The target is a 2'-5' RNA ligase, and the binder is an 80-residue minibinder. The site combines a stretch of β-strand with a nearby helix and adjoining loops, where several arginines surround a small hydrophobic patch. All structures and binding outcomes described here are computed rather than measured.

Target sequence: MELVCSPGLEVAVRAVWGRLAAAGLPSLARNIHPTNRPHLTLAAVDEFPPGVEHRLTDLFETALPVPVTLDRVVVLDGSAPLVWLVRPTPALTALHAAVWDVLAEADGHRPWHAPDAWVPHLSLALRFRNADLRVARAVAGGQRPTGDFDAARSYDGTDRTVTPLTRRG

Starting binder sequence: GLLVLITKTFKYYDPKDKKEYTVDIDIDIYYDKDTKLYDIYVSVDIEEKGDLGEIFLKAKTLELAKELGDLYADLIKKMF

The starting binder meets the site with four strands. Its acidic residues D24, D26, D28, D45, D51 and E54 form salt bridges among target R72, R87, R137 and R144, while its L5, Y30, Y41 and F56 provide nonpolar contact. Each round alters the parent sequence, meaning the best design so far.

## Round 1: Y31L+F56E

For Y31L+F56E, the model expects binding to fall sharply. In the parent, binder Y31 makes a backbone hydrogen bond to target N130, and binder F56 lies against target R134. The variant cannot be placed reliably on the target. Glutamate may be a poor replacement for a ring resting along an arginine, although the effects of the two substitutions cannot be separated.

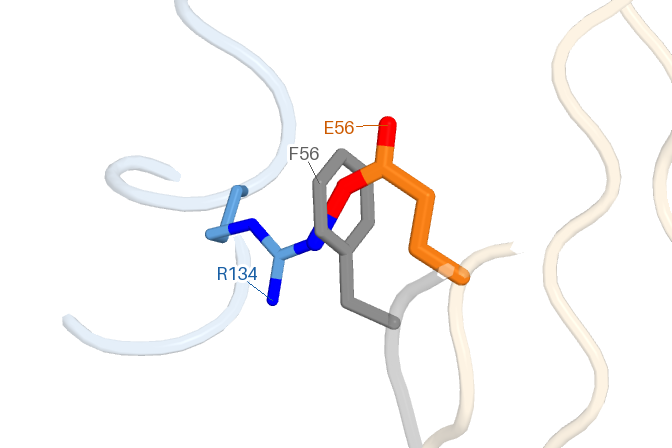
F56E beside target R134, with the old side chain in gray, the new one in orange and the target in blue. Here and below, any dashes link polar atoms that lie close in one sampled model; some don't hold up in repeat predictions, and the text doesn't count them.

## Round 2: Y30H+D45Y

Consider Y30H+D45Y. Relative to the parent sequence, predicted affinity is greatly raised. On the second strand, histidine keeps the tyrosine's contact with target L133 and meets V74, but gives up the contact and hydrogen bond with V75. On the third strand, Y45 still rests against target R144, without the salt bridge.

Elsewhere, binder L2 trades its backbone bond to target D77 for one to V75, binder I27 gains a backbone bond to target R72, and binder D32 meets target N130. Better strand pairing may contribute, but neither substitution can be credited alone. Both are carried forward.

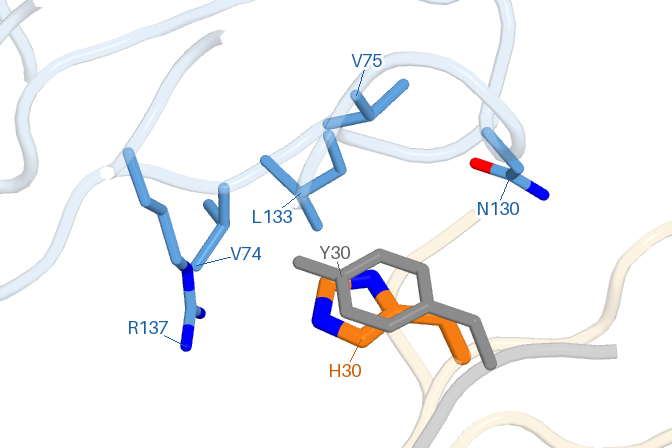
Y30H among target V74, V75, N130, L133 and R137.

## Round 3: D28W

Predicted affinity after D28W is greatly reduced. Binder D28, on the second strand, bridges target R72 and R137, and with tryptophan there the model finds no dependable arrangement of the complex. A bulky neutral ring probably both removes the charge pairing and crowds the arginines.

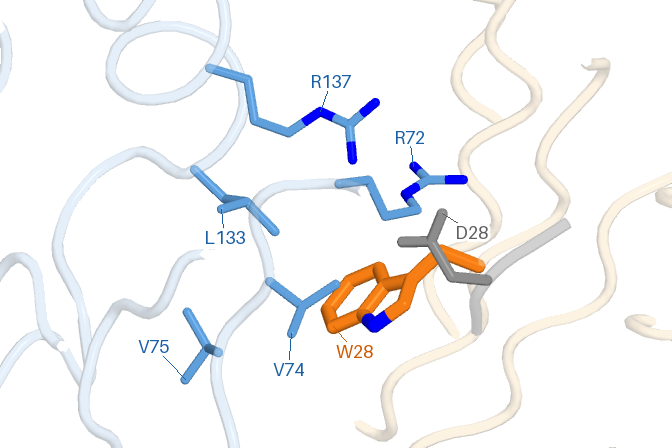
D28W with target R72, V74, V75, L133 and R137.

## Round 4: D51E

The D51E variant yields a predicted gain in affinity. This fourth-strand residue keeps its contact and backbone pairing with target G142 but loses its salt bridge to R144. Target N130 now hydrogen-bonds to binder D39 in place of Y31. These contacts do not readily explain the gain, though they suggest that the salt bridge is dispensable. D51E joins the parent sequence.

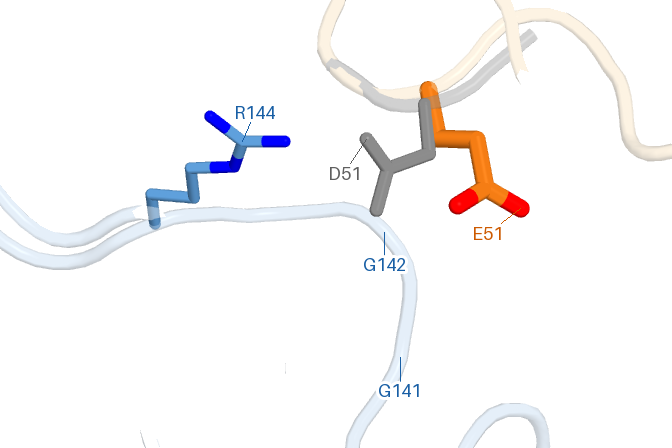
D51E near target G141, G142 and R144.

## Round 5: L5R

For L5R, binding is expected to fall steeply. Binder L5, on the first strand, nestles against target R72 and L85, whereas the variant has no credible modelled placement. Arginine would bring a positive charge next to another arginine and a hydrophobic side chain, a plausible cause of the loss.

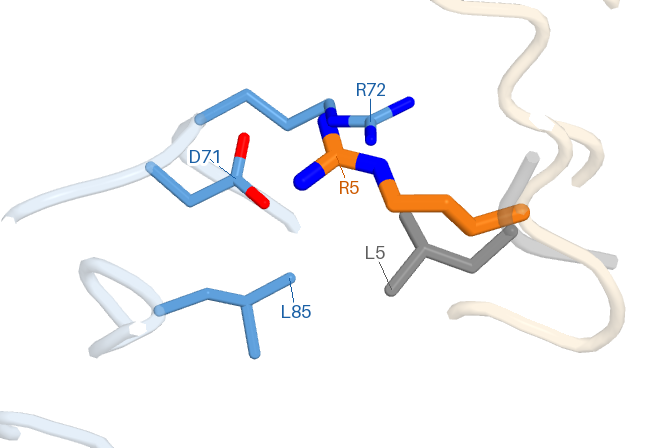
L5R laid onto the earlier design's pose, with target D71, R72 and L85.

## Round 6: L2M

Consider L2M, which lowers predicted affinity far below that of the parent sequence. Binder L2 touches target V74 and pairs with the backbone of V75. Methionine instead meets target G78, and the binder sits differently. Both side chains are hydrophobic, so leucine's branched shape may be what helps hold the first strand in register.

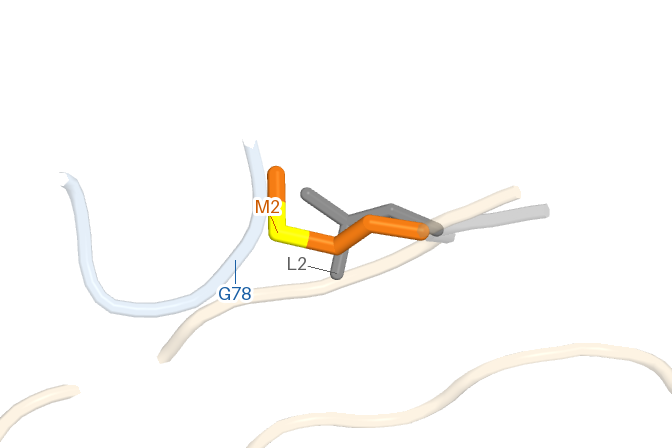
L2M beside target G78, with the old binder laid onto the new pose.

## Round 7: D28E+H30Q

Computed affinity after D28E+H30Q is reduced. Binder E28 preserves the salt bridges to target R72 and R137, while Q30 exchanges the ring's contacts with target V74 and L133 for a hydrogen bond to N130. Target R72 gains binder S43 and E54 as partners but loses L5 and the backbone bond from I6, and L5 also leaves target L85. The new polar contacts apparently fail to repay the lost packing.

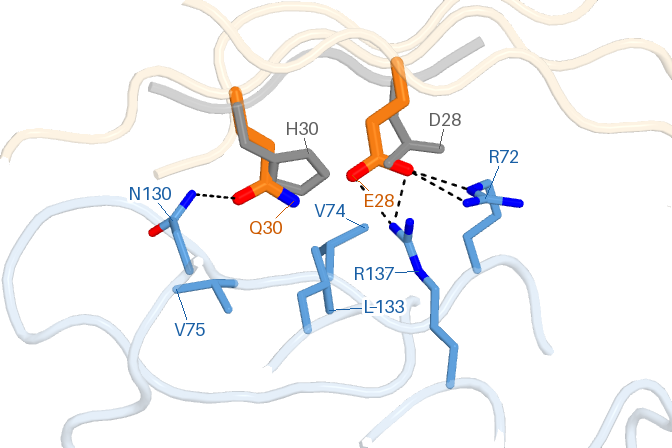
H30Q and D28E with target R72, V74, V75, N130, L133 and R137.

## Round 8: G1M+L5I

The G1M+L5I variant gives a predicted loss of affinity. Binder position 1 only grazes the target as either residue, and isoleucine merely brushes target R72 and L85, where leucine sits snugly. Binder H30 gains contact with target V75, but the backbone bonds from binder L2, I27 and E51 disappear. Branching closer to the backbone may spoil the fit at position 5, though the methionine could also contribute.

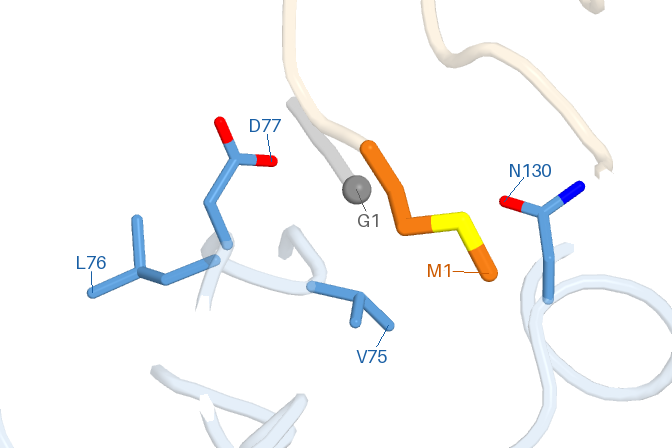
G1M near target V75, L76, D77 and N130.

## Round 9: I6R+H30F

For I6R+H30F, the model expects binding to fall. Binder position 6 keeps its backbone bond to target R72, and F30 adds target V75 to the existing contacts with V74 and L133. Binder Y31 regains its bond to target N130, but L2 loses its hold on target V74 and V75, and I27 its bond to target R72. Either the larger ring or the added positive charge could be unsettling the strands.

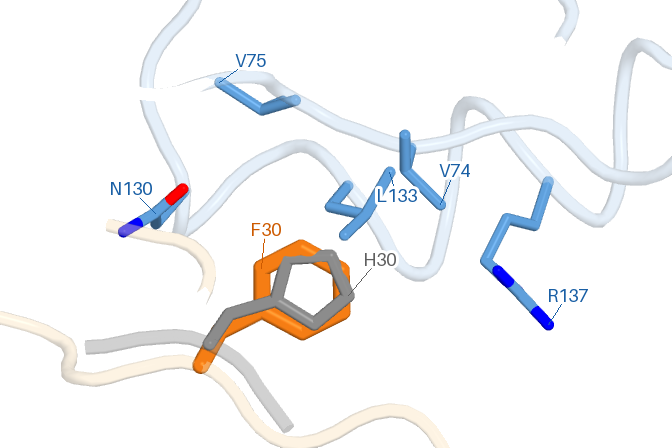
H30F among target V74, V75, N130, L133 and R137.

## Round 10: I27Q

Consider I27Q. Against the parent sequence, modelled affinity is much lower. Binder I27 makes a backbone hydrogen bond to target R72, whereas glutamine has no lasting contact and the binder shifts to another placement. Since glutamine offers the same backbone, the effect is probably indirect, perhaps through isoleucine's support of the binder's own sheet.

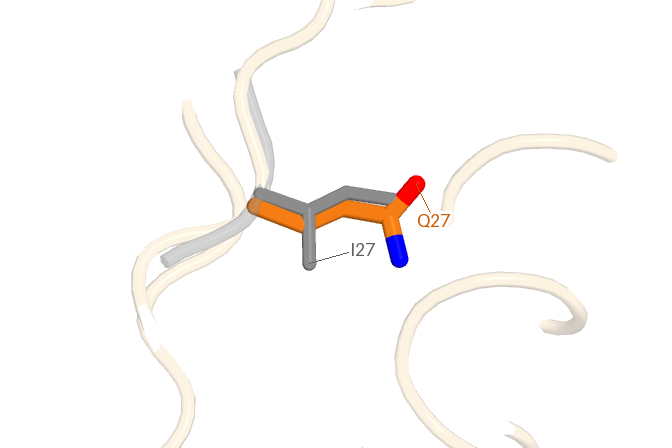
I27Q with the old binder laid onto the new pose and no target residue near enough to draw.

## Round 11: T7E+Y45E

Predicted affinity after T7E+Y45E is sharply reduced. Binder position 7 swaps a hydrogen bond to target R72 for a salt bridge to R87, and position 45 swaps ring contact with target R144 for a salt bridge. Binder H30 gains contact and a hydrogen bond with target V75, but I6 and I27 lose their backbone bonds to target R72, and D26 its bridge to target R144. New charge pairs thus seem able to displace more useful interactions.

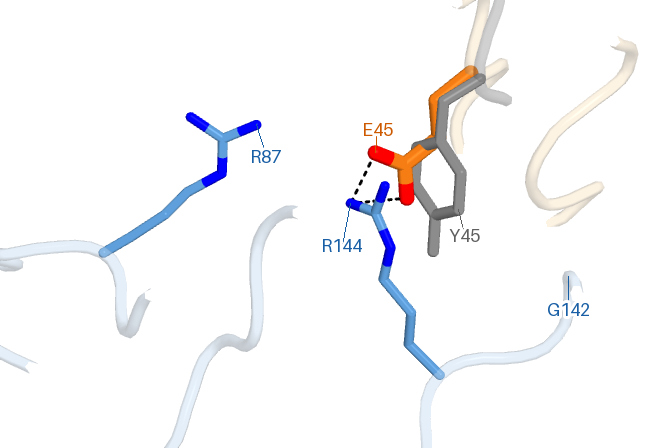
Y45E with target R87, G142 and R144.

## Round 12: D28E+Y45W

The D28E+Y45W variant shows a large predicted loss of affinity. Binder E28 retains its bridges to target R72 and R137, and W45 spreads beyond target R144 to R72, G142 and Q143. Binder Y31 and E54 also gain polar contacts. However, binder L5 leaves target R72 and L85, and I6 loses its backbone bond. The same losses accompany D28E in round 7, which implicates the longer acid without isolating it.

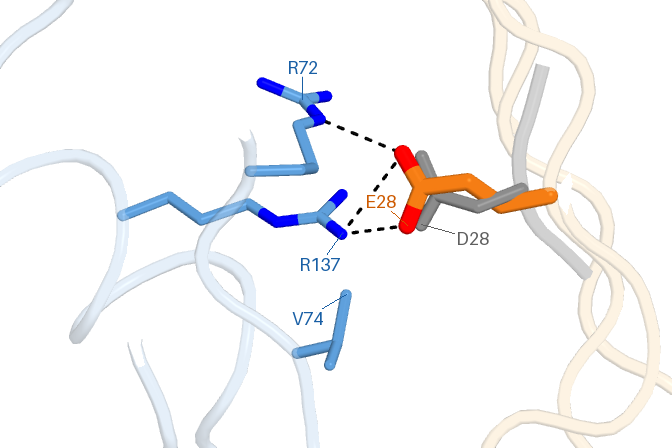
D28E with target R72, V74 and R137.

## Round 13: I6D+S43Q

For I6D+S43Q, the model expects binding to rise. Binder D6 keeps the backbone bond to target R72. On the third strand, Q43 hydrogen-bonds to target R144, where serine has no consistent contact. Target N130 switches back from binder D39 to Y31. Glutamine's reach may help, as may extra negative charge near a basic site, and both substitutions enter the parent sequence.

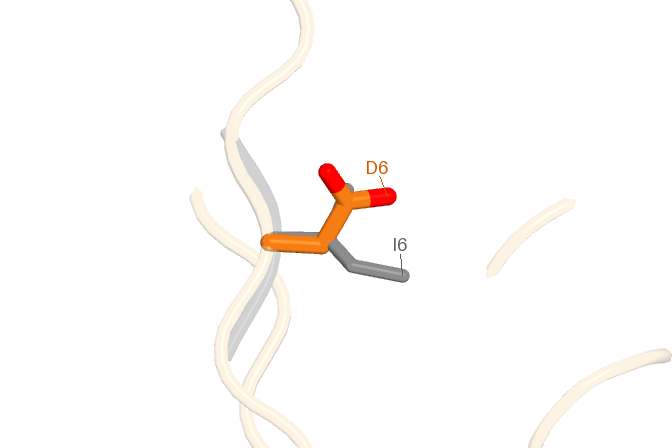
I6D, with no target residue near enough to draw.

## Round 14: L3V

Consider L3V, which raises predicted affinity above that of the parent sequence. Binder L3, on the first strand, only skims target D77, and valine makes no persistent contact, so the interface offers no clear explanation. Valine's preference for β-strands might steady this segment. The substitution is kept.

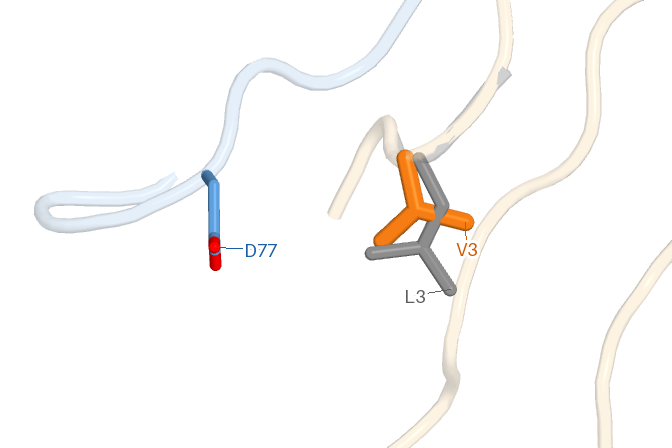
L3V near target D77.

## Round 15: L5S+F56K

Computed affinity after L5S+F56K is greatly reduced. The binder adopts a different placement, in which S5 touches target G78 and hydrogen-bonds to its backbone, replacing leucine's contacts with target R72 and L85. Binder K56 abandons the phenylalanine's partner, target R134, to pair with target D46 near the like-charged R110. Removing both nonpolar side chains probably leaves the original arrangement poorly anchored.

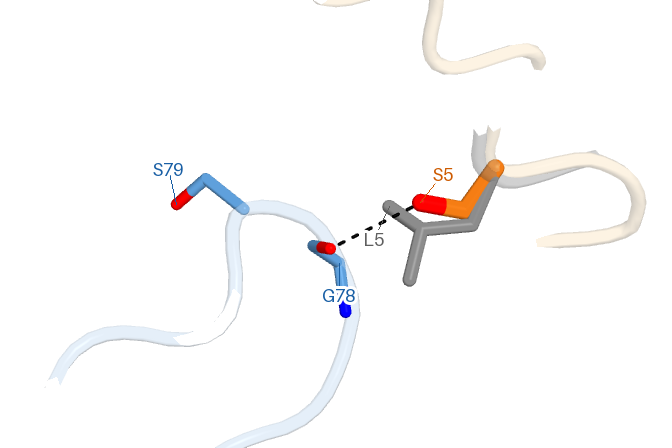
L5S beside target G78 and S79, with the old binder laid onto the new pose.

## The resulting design

The best design is the round 14 variant, which carries L3V+I6D+Y30H+S43Q+D45Y+D51E. Its predicted binding is far better than that of the starting design, and its interface is modelled with confidence.

Final binder sequence: GLVVLDTKTFKYYDPKDKKEYTVDIDIDIHYDKDTKLYDIYVQVYIEEKGELGEIFLKAKTLELAKELGDLYADLIKKMF

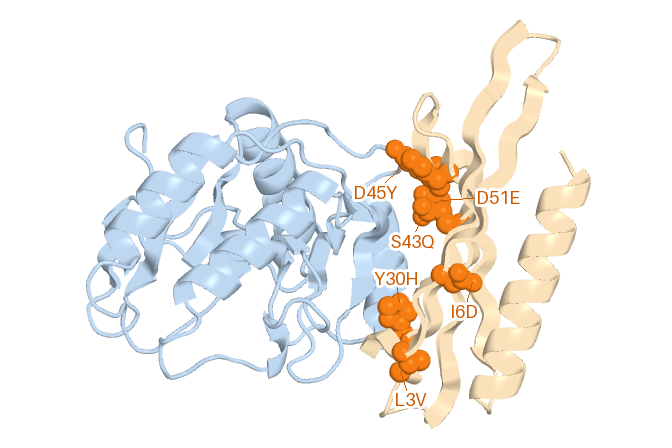
The whole final complex, with the target in pale blue, the binder in pale orange and the side chains that differ from the start as orange spheres.

The predictions favor a binder that combines acidic side chains with closely fitted nonpolar ones. Binder D24, D26, D28 and E54 pair with the target's arginines, and aspartate is the preferred residue among those tried at position 28. Leucine suits position 2, against target V74 and L76, and position 5, against target R72 and L85. Rings cover much of the rest: binder H30 meets target V74, V75 and L133, binder Y41 and F56 lie along the helix around target R134, and binder Y45 rests on target R144, which Q43 also engages. The support for D6, H30, Q43 and Y45 comes only from paired substitutions.

The predictions also favor preserving the backbone hydrogen bonds from binder positions 2, 6, 27 and 51, with isoleucine at 27, glutamate at 51 and valine at the noncontacting position 3. They disfavor replacing either interface leucine, putting bulk at position 28 or making position 27 polar. Every variant that adds arginine or lysine, or puts a charge in place of F56, also fares worse. An extra salt bridge or a larger ring appears to be a poor trade when it costs the existing backbone bonds and leucine packing.